The target is a DUF4352 domain-containing protein from Peribacillus, or possibly one domain of it.

Target sequence: MNETLNVGLIEVNIKEMKVMHATPDYSMIDFFHGYTHDEDFDIVKVNVEIKNNSDKKIKFSPVAFLETDRGEHLTWEDEIYLEELTGEIEGNSSKSGNIGFILNDGNIKGISVMSSDAVNDEGKVLAKGKSAEVAF

Starting nanobody binder, numbered sequentially along the chain: QVQLQESGGGLVQPGGSLRLSCIASGRTSTIFLMGWFRQVPGKERTFVSGIAGKKDSPYYVNSVKGRFTISRDRAKNTVYLQMNSLKPEDTAVYYCAAAVSVDKDPYWGQGTQVTVSS

Here is the predicted structure of the unmutated complex.
Amino acid sequence: MNETLNVGLIEVNIKEMKVMHATPDYSMIDFFHGYTHDEDFDIVKVNVEIKNNSDKKIKFSPVAFLETDRGEHLTWEDEIYLEELTGEIEGNSSKSGNIGFILNDGNIKGISVMSSDAVNDEGKVLAKGKSAEVAF
Amino acid sequence: QVQLQESGGGLVQPGGSLRLSCIASGRTSTIFLMGWFRQVPGKERTFVSGIAGKKDSPYYVNSVKGRFTISRDRAKNTVYLQMNSLKPEDTAVYYCAAAVSVDKDPYWGQGTQVTVSS
């Protein structure tokens, strides 16, 4: 699927959303205790592309908040992938990669995502963040 | 693909300290979890410590809490394990691990020997 958000001159394209179920080996359960104490758990993974169509460096997070249709609320601080999609995006450039979150209830039919504001190097808000709902 | 390189192991007296390092290279942007395991000959590799998420949230097996500290330098793609108050029971090969998927085995480093002996 493709869902597009425009936050001023930042274009976010949500290319794919996928829920995965993890059942780690017994020897690996403690390794995941930084994220969950459950012996199995679900992950939502969102593949995005971010384009900065301006000629300015912009600070931006494509998913600052995420809410599931099961009532779970997650923030950028809960993100498990470290693909550096949040942060500075150079003028006339793009980034793509995965954003993921561990879910307490993976029986979801969709998510609501909200981006950050687009902010310049001086801290000035150039555009207010936008939200989108993405369904399976 | 991710490559991991450990360093910092060695021989130390009981009560001493060592600092392990693990440098990640390759497609490091896909790593969501890093940590340390250790293995004694003839036994399975066991978890020691991990560091998770954008907050660098550390966690430990009970036997090392208060003695070991895990940390991360994101700019260098490096994870550290500061090991203080070392005991003979800490003697093992220490492995760095990096997870890129929840349904696949993590990447492992080559291991670094830690020996705590008089």

All structures and outcomes here are computed predictions, and none has been tested at the bench.

The first step changes binder alanine 52 to valine in CDR2, where the alanine rests against the target's Gly34 and Tyr35. The variant is predicted to bind more weakly than the starting design. It cannot be placed reliably on the target, so its contacts are unknown, but a branched side chain may fit poorly so close to the target's loop.

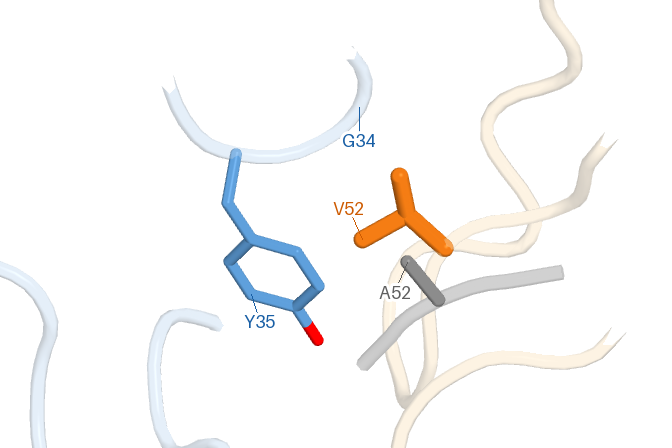
Binder alanine 52 to valine beside target Gly34 and Tyr35, with the old side chain gray, the new one orange and target residues blue. Only one of the repeated predictions is pictured each time, with dashes for its possible hydrogen bonds; the description keeps to bonds found in a majority of the models.

Step 2 changes tyrosine 59 to arginine, also in CDR2. The tyrosine lies against target Phe31, His33 and Gly34 and hydrogen-bonds to the Phe31 backbone. The result is a large predicted loss, with no dependable binding geometry. A flexible, charged side chain is probably a poor substitute for a ring that both covers this surface and positions a hydrogen bond.

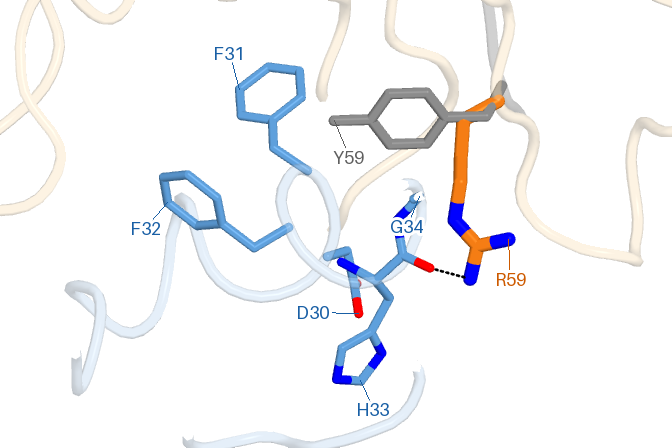
Binder tyrosine 59 to arginine, with target Asp30 through Gly34.

In CDR3, step 3 changes aspartate 103 to tyrosine. The aspartate makes no consistent contact with the target. This variant is predicted to bind much more tightly and becomes the running best. Tyr103 lies across the target's strand residues Met20, His21, Ala22 and Ile43, while binder Lys54 picks up contact with target Glu77. The ring likely buries a largely nonpolar patch that the short, charged aspartate leaves unused.

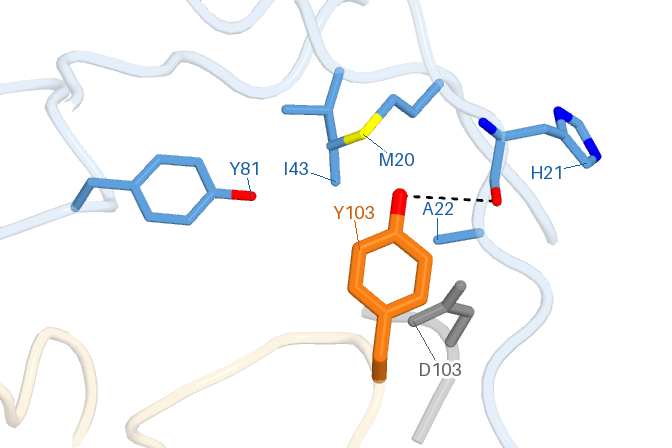
Binder aspartate 103 to tyrosine, with target Met20, His21, Ala22, Ile43 and Tyr81.

Step 4 changes the neighboring valine 102 to alanine. The valine sits among the target's Phe32, Phe41 and Ile43. The variant ranks far lower than the running best. Alanine still reaches Phe41 and Ile43 but not Phe32, and binder Lys54 exchanges its contact with target Glu77 for one with Leu82. Removing the methyl groups probably leaves a hydrophobic pocket underfilled.

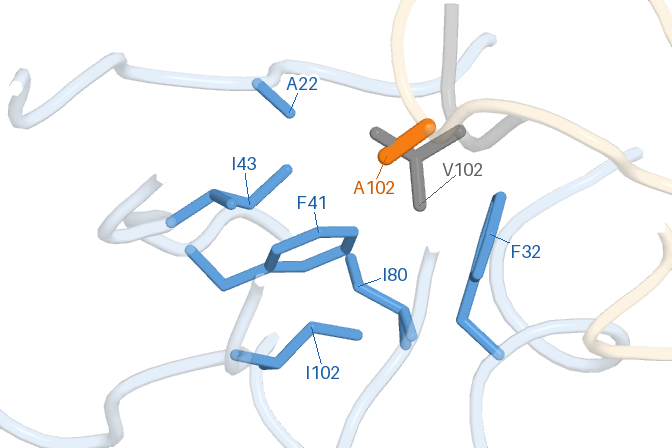
Binder valine 102 to alanine, with target Ala22, Phe32, Phe41, Ile43, Ile80 and Ile102.

Step 5 changes alanine 99 to serine at a CDR3 position that only grazes target Phe31. Predicted binding is essentially unchanged, and the running best keeps alanine. The serine brushes target Phe31 and Phe32, and binder Ser29 gains contact with target Glu84. With so little contact here, either small side chain seems acceptable.

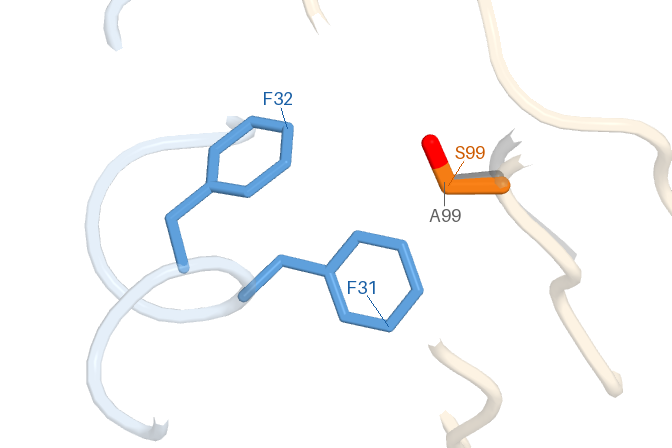
Binder alanine 99 to serine, with target Phe31 and Phe32.

Step 6 changes tyrosine 59 to leucine, replacing the residue that covers target Phe31, His33 and Gly34 and bonds to the Phe31 backbone. The change is predicted to diminish binding sharply, and the position of the binder becomes uncertain. Leucine has neither a flat ring nor a hydroxyl, which suggests that nonpolar bulk alone is not enough.

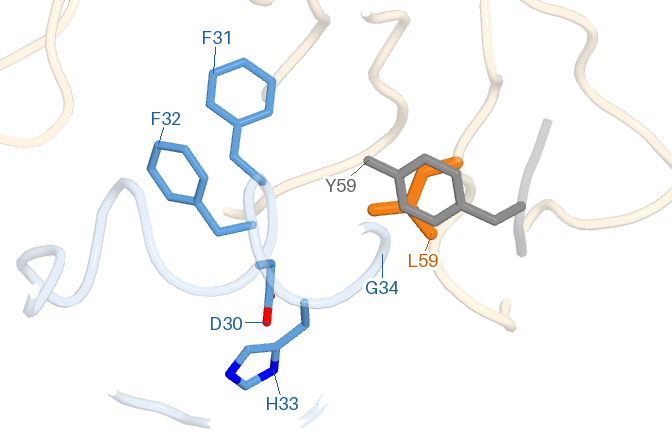
Binder tyrosine 59 to leucine, with target Asp30 through Gly34.

Step 7 changes the same tyrosine 59 to isoleucine, again at the contact with target Phe31, His33 and Gly34. The variant comes out behind in the prediction. Isoleucine keeps His33 and Gly34 but loses both the packing and the hydrogen bond with Phe31, and binder Ala52 no longer touches target Gly34. The tyrosine's hold on Phe31 thus appears important, although the contacts do not explain why isoleucine costs less than leucine.

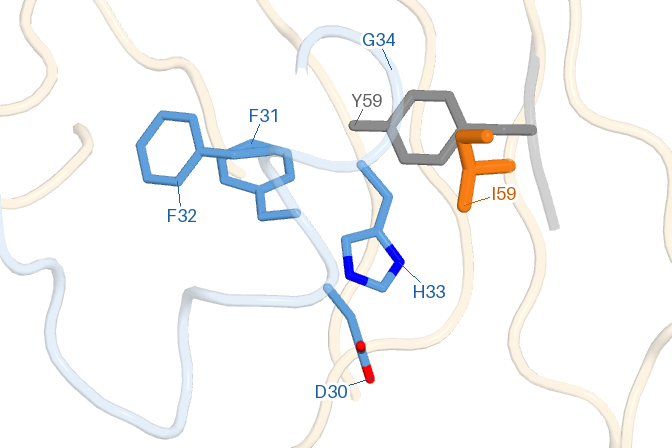
Binder tyrosine 59 to isoleucine, with target Asp30 through Gly34.

Step 8 changes alanine 52 to leucine, where the alanine meets target Gly34 and Tyr35. This is a predicted loss. Leucine touches the same residues and binder Lys54 gains target Leu82, but the backbone hydrogen bond from binder Gly53 to target Tyr35 disappears. The longer side chain may crowd the loops without reaching any new surface itself.

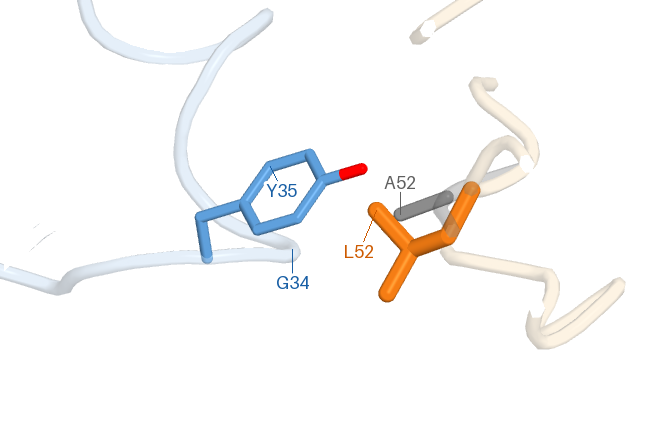
Binder alanine 52 to leucine, with target Gly34 and Tyr35.

In CDR1, step 9 changes glycine 35 to serine. The glycine makes only glancing contact with target Phe31. The variant is predicted to bind far more weakly, and no trustworthy arrangement of the complex emerges. One possible reason is that the absence of a side chain leaves room for the Phe31 ring, which even serine would obstruct.

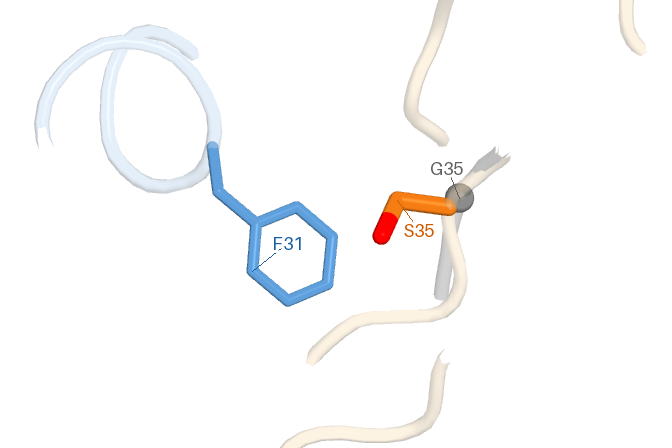
Binder glycine 35 to serine, with the variant laid onto the earlier design's pose beside target Phe31.

Step 10 changes alanine 52 to proline, again next to target Gly34 and Tyr35. The variant ranks higher and replaces the running best, keeping Tyr103. Proline contacts only Tyr35, binder Lys54 gains target Leu82, and binder Gly53 loses its backbone hydrogen bond to Tyr35. The latter two shifts also occur with leucine, so they do not account for the outcome. The compact proline ring may instead hold CDR2 in a favorable shape.

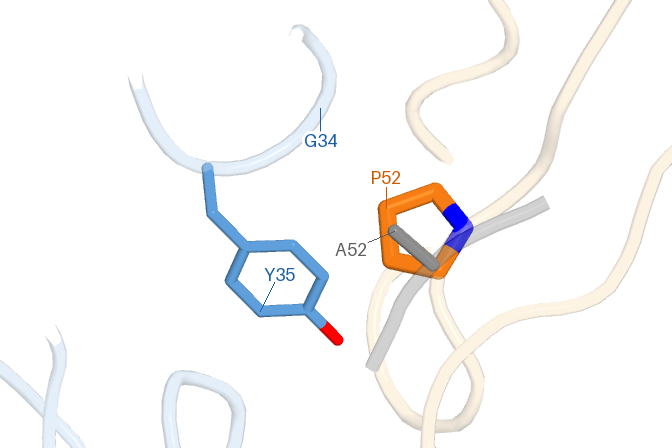
Binder alanine 52 to proline, with target Gly34 and Tyr35.

Step 11 changes leucine 33 to glycine in CDR1, removing a side chain that nestles against target Phe31, Phe32 and Tyr35. A large predicted loss follows. Glycine retains only a faint contact with Phe31. Binder Phe32, Phe37 and Phe47 also lose their packing against target Tyr35, Met28 and Phe31, respectively. Binder Pro52 gains target Gly34, and binder Asp105 comes near the like-charged target Asp25. The leucine probably fills the center of an aromatic cluster and steadies the contacts around it.

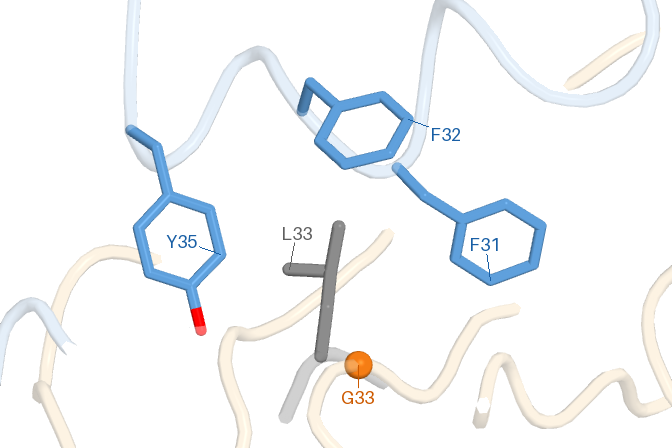
Binder leucine 33 to glycine, with target Phe31, Phe32 and Tyr35.

Step 12 changes tyrosine 103 to aspartate, restoring the original residue where the ring covers target Met20, His21, Ala22 and Ile43. The variant is predicted to bind more weakly than the running best. Aspartate just skims Ala22, which supports the view that covering this patch matters with Pro52 present as well.

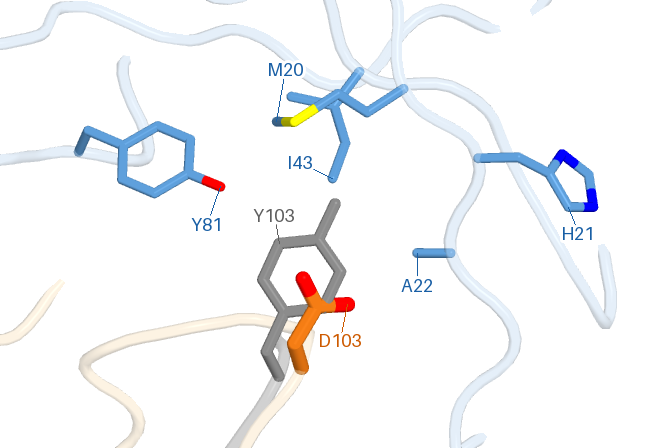
Binder tyrosine 103 to aspartate, with target Met20, His21, Ala22, Ile43 and Tyr81.

Step 13 changes lysine 54 to arginine in CDR2. The lysine lies along target Trp76, Glu77 and Leu82 and forms a salt bridge with Glu79. The change is predicted to boost binding, and it joins Pro52 and Tyr103 in the running best. Arginine preserves all these interactions and adds a hydrogen bond to the Trp76 backbone. Its broad guanidinium group likely suits this acidic region because it can pair with a carboxylate and a backbone carbonyl at once.

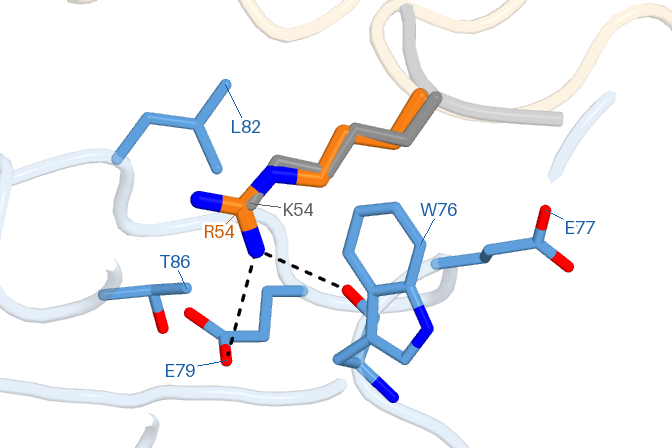
Binder lysine 54 to arginine, with target Trp76, Glu77, Glu79, Leu82 and Thr86.

Step 14 changes proline 52 to histidine, where the proline leans on target Tyr35. The variant ranks lower. Histidine keeps that contact and binder Ala99 gains packing against target Phe31, but binder Arg54 loses target Leu82. A larger ring without proline's backbone constraint may disturb the seating of CDR2.

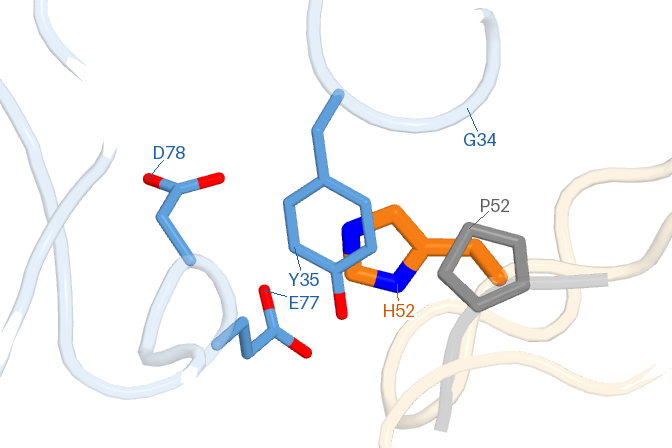
Binder proline 52 to histidine, with target Gly34, Tyr35, Glu77 and Asp78.

Step 15 changes proline 52 to leucine at the same contact with target Tyr35. The prediction puts this variant behind the running best. Leucine touches both Gly34 and Tyr35, and binder Val102 gains target Ile43. These added contacts do not explain the loss, which may reflect crowding or a less rigid loop.

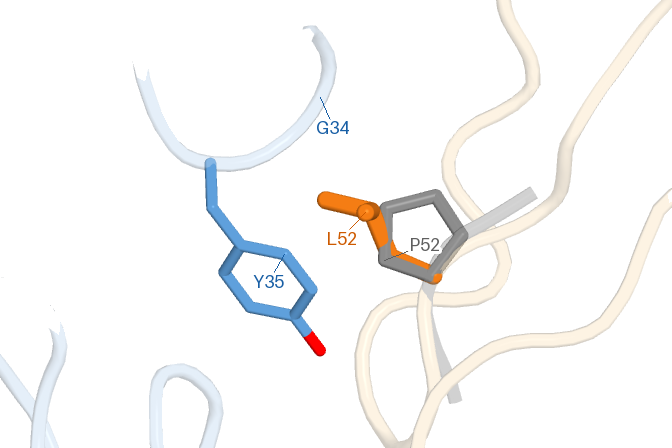
Binder proline 52 to leucine, with target Gly34 and Tyr35.

Step 16 changes tyrosine 103 to aspartate, this time with Arg54 present. The tyrosine covers target Met20, His21, Ala22 and Ile43 and here also hydrogen-bonds to the His21 backbone. The outcome is a predicted loss. Aspartate is left with a marginal contact to Ala22, and although binder Val102 gains target Ile43, that apparently cannot replace the ring and its hydrogen bond.

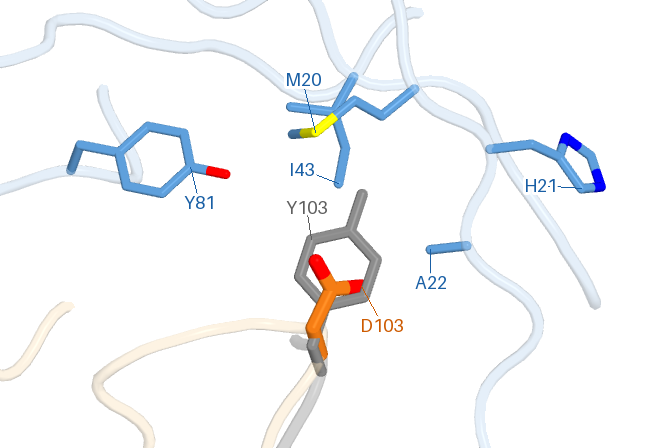
Binder tyrosine 103 to aspartate, with target Met20, His21, Ala22, Ile43 and Tyr81.

Step 17 changes proline 52 to methionine, replacing the ring beside target Tyr35 with a flexible chain. The change is predicted to diminish binding. Methionine contacts target Gly34 and Tyr35, while binder Val102 gains target Ile43 and binder Pro106 gains target Phe31. Extra contact again brings no benefit, suggesting that compactness and loop shape matter more at position 52.

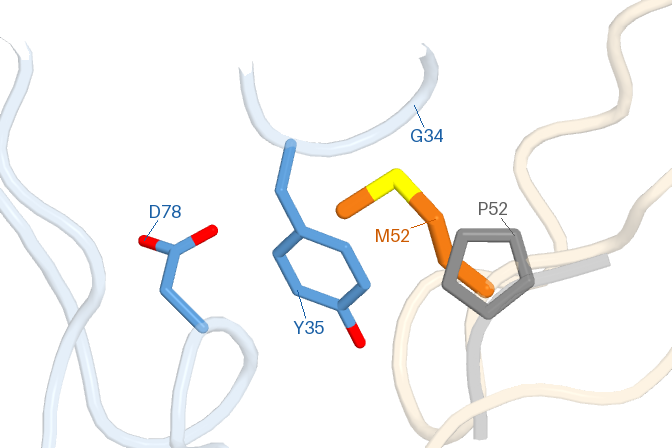
Binder proline 52 to methionine, with target Gly34, Tyr35 and Asp78.

Step 18 changes proline 106 to leucine in CDR3, where the proline rests on target Met28. The variant comes out far behind in the prediction. Leucine reaches both Met28 and Phe31, but binder Phe37 loses its contact with Met28. The leucine may intrude on the framework's packing against the target helix, or CDR3 may depend on proline for its shape.

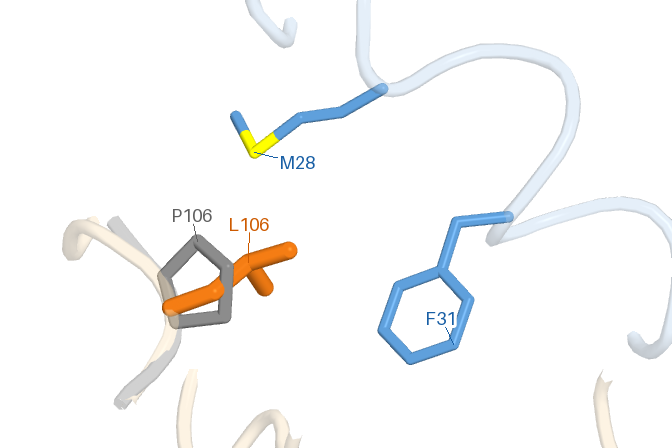
Binder proline 106 to leucine, with target Met28 and Phe31.

The best design overall is the one from step 13, carrying aspartate 103 to tyrosine, alanine 52 to proline and lysine 54 to arginine. It ranks far higher than the starting design, and its interface is predicted with confidence.

Final binder sequence: QVQLQESGGGLVQPGGSLRLSCIASGRTSTIFLMGWFRQVPGKERTFVSGIPGRKDSPYYVNSVKGRFTISRDRAKNTVYLQMNSLKPEDTAVYYCAAAVSVYKDPYWGQGTQVTVSS

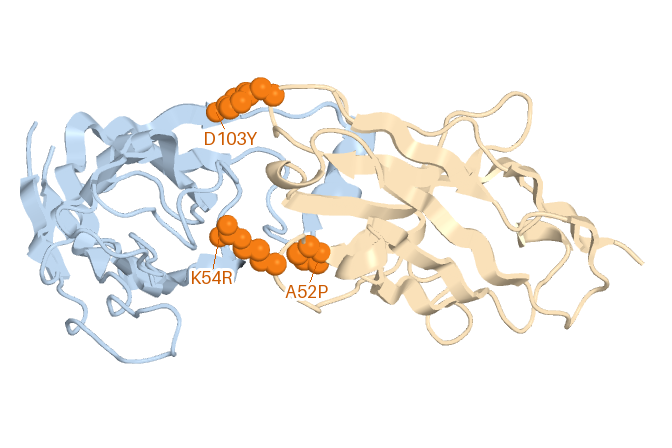
The whole final complex, with the target pale blue, the binder pale orange and the side chains that differ from the start as orange spheres.

For this target, the predictions favor a close hydrophobic fit around its Met28, Phe31, Phe32 and Tyr35. Binder Leu33 and Pro106 are favored there, alongside Phe32, Phe37, Phe47, Ala97 and Trp108, which make contact but are not varied. On the target's strands, the predictions favor valine at binder position 102 against Phe32 and Phe41, and tyrosine at 103 over Met20, His21, Ala22 and Ile43. The favored polar contacts are Tyr59 bonding to the target backbone at Phe31 and Gly34, and Arg54 engaging target Trp76 and Glu79, with the unvaried Lys55 pairing with target Asp78. Binder position 52 does best with compact, rigid proline, position 35 prefers glycine to serine, and position 99 accepts alanine or serine. The predictions argue against shrinking binder residues 33 or 102, placing aspartate at 103, using arginine or an aliphatic residue at 59, and putting branched or bulky side chains at 52 or leucine at 106, even when they add contacts.